# A Nanobody for an Acidic Edge of the B5 Domain

How can a protein grip a surface where carboxylates lie beside a small hydrophobic patch? Covering the patch is favorable, but covering a carboxylate strips away water whose hydrogen bonds need replacing. That was the problem posed by the B5 domain of the phenylalanine–tRNA ligase beta subunit from Synechococcus sp.

The target sequence was: RTPVPLQLRRDALHQLLGPIDTDSGPVDLADHTIEQCLTALGCELESTDEGWAVMTPPSRRQDLHREVDLIEEVARLVGFDKFGS

The starting nanobody was: EVQLLESGGGEVQPGGSLRLSCAASGFTFSDYGMSWYRQAPGKQREWVSTIFRNGRTMYAESVKGRFTISRDNAKNTLYLQMSSLRAEDTAVYYCARQRGVLSGGNLPSSEKVWGQGTLVTVKP

Predicted complex (target, then binder):
Amino acid sequence: RTPVPLQLRRDALHQLLGPIDTDSGPVDLADHTIEQCLTALGCELESTDEGWAVMTPPSRRQDLHREVDLIEEVARLVGFDKFGS
Amino acid sequence: EVQLLESGGGEVQPGGSLRLSCAASGFTFSDYGMSWYRQAPGKQREWVSTIFRNGRTMYAESVKGRFTISRDNAKNTLYLQMSSLRAEDTAVYYCARQRGVLSGGNLPSSEKVWGQGTLVTVKP
């Protein structure tokens, strides 16, 4: 499959995942945490006005080829149990 | 020391063309994705275009079809070919190196690096 850069929209991520629970109440996932997750996956990323331009590493192109795939991977790295219940 | 030096800015008429260059030094140029940003007077810096390490490109919608990002890894140089220029393209244009993702085991300290900018003015 030919690699194509993906757009990850900040609003789309927050809409799908919702806030994380903290001792001070629910807060949206911070940009810096999202960036750390994507970097840990081996993605090249660049900040855009709406979020990030993302190129996945060759090893992940079969399973990370849609915006939602990136959002789900961020949620997994953060921990699904951190999001509101 | 990582350095990015932009050049090629100037005054141009609407509909005109300019080619911006960014000379890179102090790092292995081919290991990094590269981007152009711009900042118009009184506005926030905005993303213009990115070229990834593998040569694939993305563009902001406002410049798609008019601007072409490219790189010459042998010359450690990033380019932005601008055509069909409009008054709203007037800005200081910045070259930027993406954060690094090439690490064996531990992620290196690899921050985004910015150039000093080159002014593009589109006047009637």

Residues are numbered sequentially along each chain, not by an antibody scheme. Every structure and every change in binding came from computation, with nothing measured at the bench.

The site centered on a target strand carrying Glu44 and Glu46, next to a patch formed by Pro5, Ala53 and Met55. Each variant was built from, and compared with, the best design so far, which I will call the working design.

## CDR3 and the acidic strand

The first variant combined Q98S, V101I and N106Y in CDR3, and it was predicted to bind far more tightly than the start. The binder's Gln98 had only grazed the strand, whereas Ser98 hydrogen-bonded to target Glu46, although binder Ser35 lost its own bond there. Ile101 kept valine's contact with target Glu44 and also reached Thr39, on a target helix. Tyr106 lay against that same threonine, where asparagine had found no steady partner.

A hydroxyl for the carboxylate and broader packing plausibly both helped, but no single mutation could take the credit. All three entered the working design.

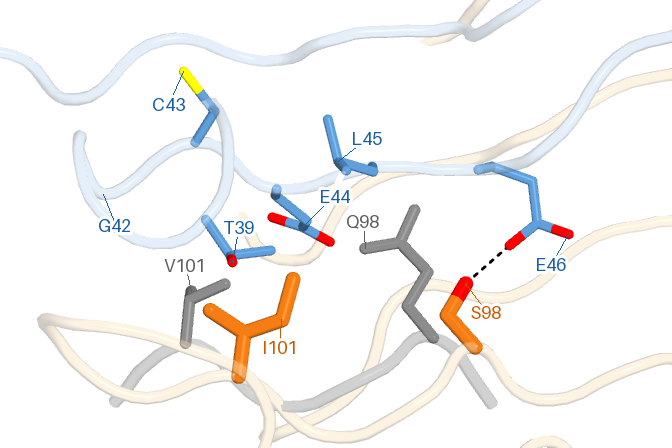
V101I and Q98S beside target Thr39, Glu44, Leu45 and Glu46, with old side chains in gray, new ones in orange and target residues in blue. Each close-up shows one of several predicted models, with close polar atoms joined by dashes; only those that persist from model to model count as bonds in the text.

K112A, further along CDR3, ranked far lower. The binder's Lys112 had formed a salt bridge with target Glu46, and with alanine the nanobody could not be placed reliably. This suggested that the carboxylate needed a countercharge as well as neutral donors. Lysine stayed.

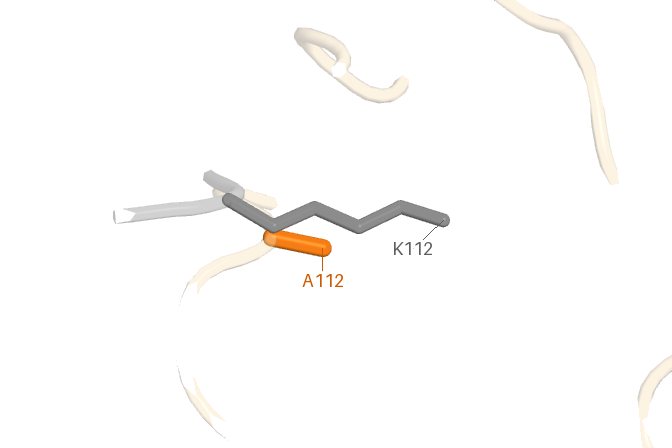
K112A, with the previous binder superimposed on the new pose and no target residue near enough to draw.

With M58Y in CDR2, plus S98Q and G104N in CDR3, the modelled interface deteriorated sharply. The binder's Met58 had rested on target Pro5, Leu6, Gln7 and Ala53. Its Ser98 had bonded to target Glu46, and its Gly104 had skimmed target Thr39 and Ala40. No convincing arrangement remained to show which change mattered, and none was kept.

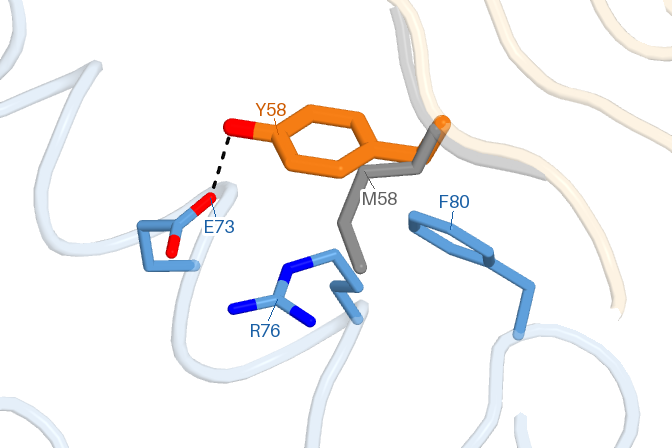
M58Y, with the previous binder overlaid on the new pose near target Glu73, Arg76 and Phe80.

## CDR2, between the patch and the strand

R56G came out ahead in the prediction. The binder's Arg56 had hydrogen-bonded to the backbone of target Pro3 and leaned on target Pro5 and Met55. Glycine hardly touched them, but binder Asn54 now met target Pro3, and binder Phe52 reached target Leu45. Removing a long side chain may have let the rest of the loop settle against the surface. Gly56 was carried forward.

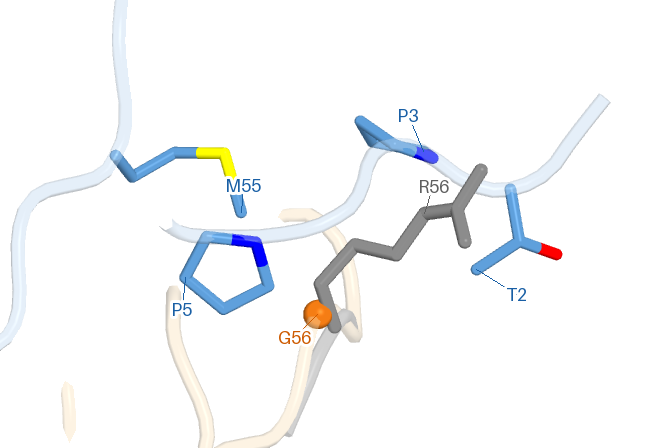
R56G beside target Thr2, Pro3, Pro5 and Met55.

The pair T50H and R53T scored above that working design. His50, like the threonine before it, lay against target Glu46. At binder position 53, arginine's salt bridge to target Glu44 gave way to hydrogen bonds from threonine's side chain and backbone. Binder Ser35 also regained its bond to target Glu46.

Short, well-placed donors may have served this site better than a flexible charged chain, though this variant could not separate the two mutations. Both were retained.

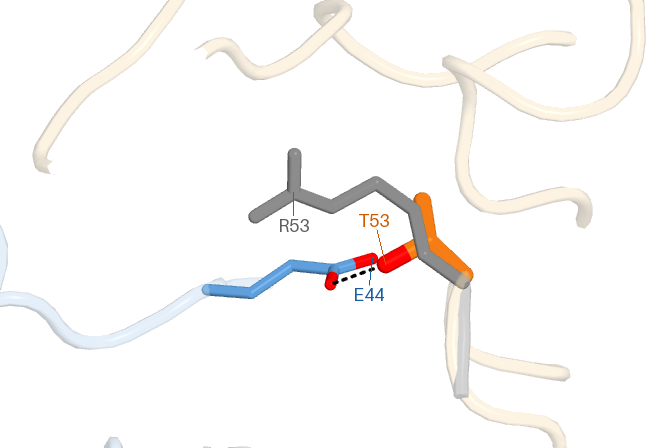
R53T beside target Glu44.

F52I was predicted to bind far more weakly. The binder's Phe52 had spanned target Pro5, Glu44, Ala53, Val54 and Met55, while the isoleucine variant gave no dependable pose. Hydrophobicity alone was apparently insufficient, perhaps because a branched chain could not cover the patch as a flat ring did. Phenylalanine remained.

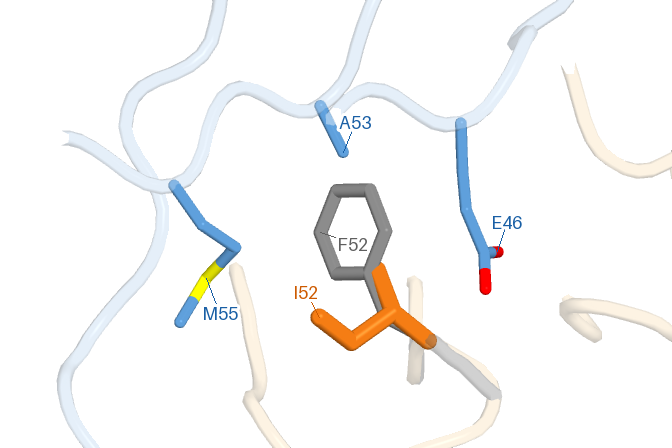
F52I, with the previous binder laid over the new pose near target Glu46, Ala53 and Met55.

G56M came out far behind in the prediction. Methionine made fuller contact with target Thr2, Pro3 and Met55 than glycine had, and added Pro5. CDR3 also gained contacts with target Thr39. However, binder Asn54 lost its packing on target Pro3 and Met55, and binder Ser98 lost its hydrogen bond to target Glu46.

As with arginine, a long side chain here seemed to make its contacts at its neighbors' expense. The working design kept glycine.

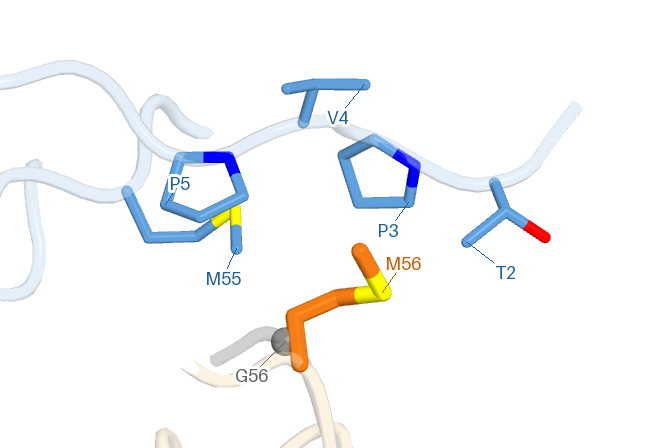
G56M beside target Thr2, Pro3, Val4, Pro5 and Met55.

The reversion H50T ranked lower. Both residues touched target Glu46, and the threonine variant even gained packing through binder Ser35, Tyr37 and Phe52, so the contacts did not explain the result. The comparison did isolate a predicted contribution from His50, which stayed.

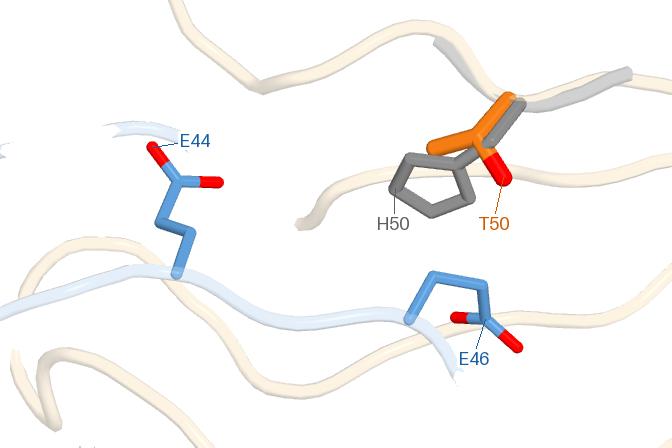
H50T beside target Glu44 and Glu46.

## Across the CDR2 and CDR3 face

Combining H50T, F52G and K112A gave a variant that scored far below the working design. It removed the ring covering the hydrophobic patch, along with the histidine and lysine that met target Glu46, and its placement became uncertain. That agreed with the earlier single mutations at these positions, and it was set aside.

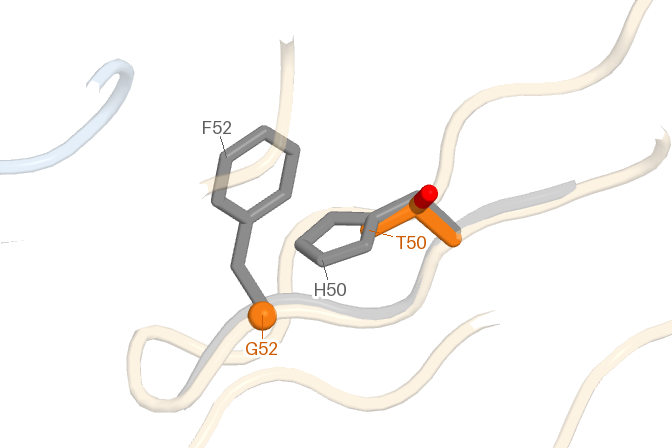
F52G and H50T, with the previous binder superimposed on the new pose and no target residue within drawing range.

Under F52M, I101Y and K112N, the modelled interface deteriorated greatly. Met52 still touched the patch but lost phenylalanine's contacts with target Glu44 and Val54. Tyr101 added target Thr39 and Leu45 to isoleucine's Glu44 contact. Asn112 hydrogen-bonded to target Asp49, replacing lysine's salt bridge to Glu46.

The pose shifted, with binder Ser35 and Tyr37 losing their bonds to target Glu46 while framework Tyr37 and Arg45 engaged target Asp49. The new contacts apparently did not make up for the dismantled network, and none of these mutations was adopted.

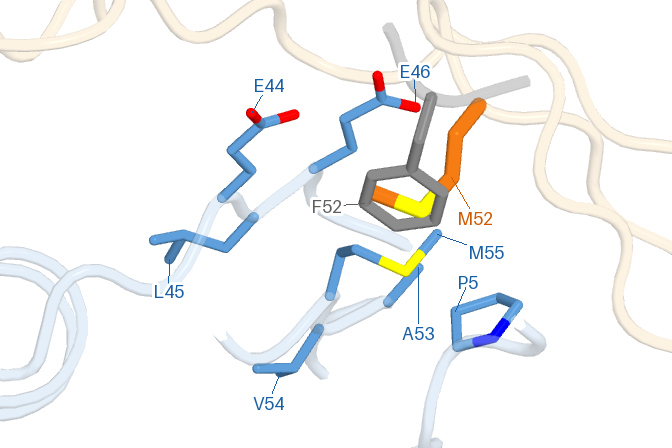
F52M among target Pro5, Glu44, Glu46, Ala53, Val54 and Met55.

M58S alone ranked far lower. The binder's Met58 had covered target Pro5 through Gln7 and Ala53, whereas serine bonded to the backbone of target Gln15 in a different pose altogether. A small polar group probably could not replace the flexible, nonpolar chain that helped locate CDR2. Methionine was kept.

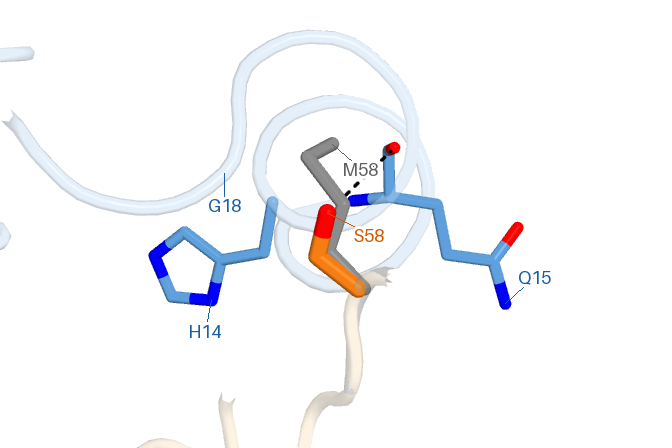
M58S, with the previous binder overlaid on the new pose near target His14, Gln15 and Gly18.

The variant with H50N, T57Y and I101H came out about level in the prediction. Asn50 preserved histidine's contact with target Glu46. Tyr57 reached target Thr2, where threonine had only brushed Pro5, and His101 lost isoleucine's hold on target Glu44. Elsewhere, binder Arg99 gained a salt bridge to target Glu35, while binder Ser98 lost its hydrogen bond. Gains and losses may have cancelled, and the working design was unchanged.

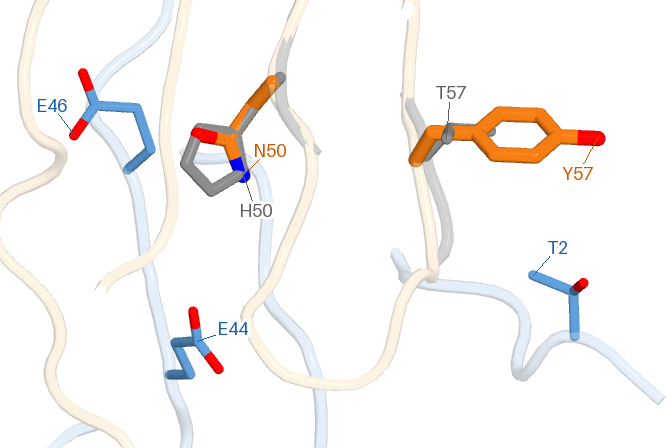
H50N and T57Y beside target Thr2, Glu44 and Glu46.

T53H with Y106L was predicted to bind more weakly. His53 still hydrogen-bonded to target Glu44, but without threonine's backbone bond or packing. The binder's Tyr106 had lain on target Thr39 and Leu45 and bonded to the latter's backbone, whereas leucine made no lasting contact. Either loss could have outweighed the contacts gained nearby, and neither mutation was kept.

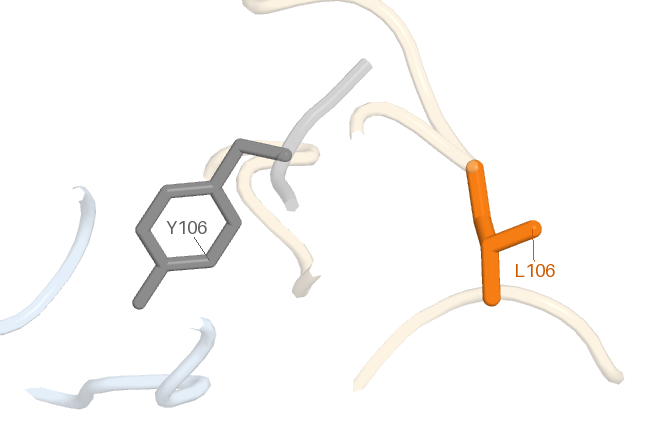
Y106L, with the previous binder laid over the new pose and no target residue close enough to show.

F52G with M58Y scored far below the working design. The binder's Phe52 and Met58 had shared target Pro5 and Ala53, and with both replaced, no trustworthy pose emerged. A ring at position 58 evidently did not compensate for removing the one at 52, so both original residues stayed.

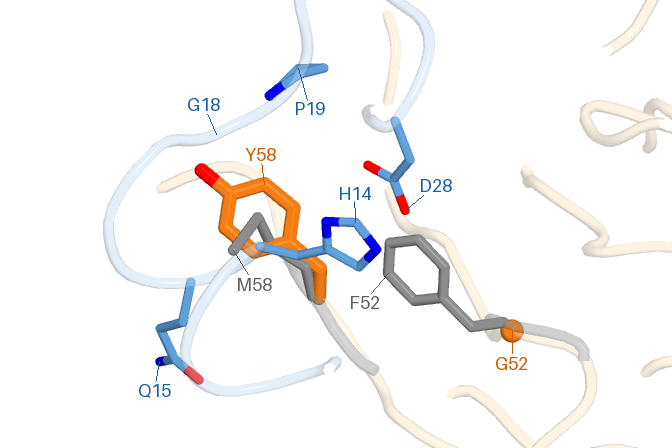
M58Y and F52G, with the previous binder superimposed on the new pose near target His14, Gln15, Gly18, Pro19 and Asp28.

## The whole interface

The best design carried T50H, R53T, R56G, Q98S, V101I and N106Y. It ranked far higher than the start, and its interface was predicted with confidence.

Its sequence was: EVQLLESGGGEVQPGGSLRLSCAASGFTFSDYGMSWYRQAPGKQREWVSHIFTNGGTMYAESVKGRFTISRDNAKNTLYLQMSSLRAEDTAVYYCARSRGILSGGYLPSSEKVWGQGTLVTVKP

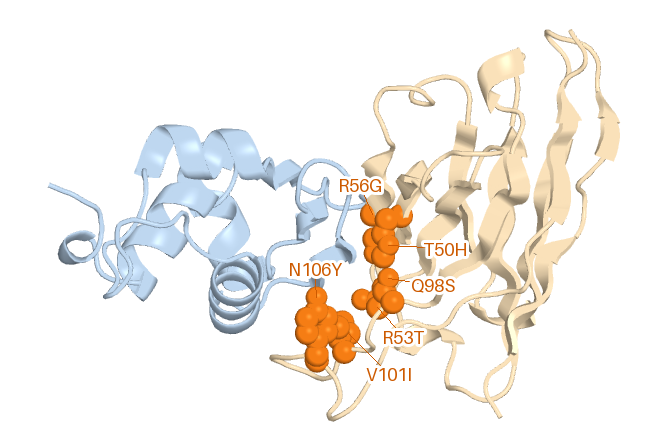
The final complex, with the target in pale blue, the binder in pale orange and side chains that differ from the start as orange spheres.

So what did this target want? Around target Glu46, the predictions favored a positive charge from binder Lys112, hydroxyls from Ser35, Tyr37 and Ser98, and packing from His50. They also favored a compact donor at binder position 53 for target Glu44, and a tyrosine at 106 for target Thr39 and Leu45, although these, like Ser98 and Ile101, were tested only in combinations.

Over the hydrophobic patch, the predictions favored an aromatic ring at binder position 52, a flexible nonpolar methionine at 58 and glycine at 56. They disfavored removing the charge at 112, replacing the ring at 52, shrinking 58 to serine, or putting a long side chain at 56, even one that touched more of the target.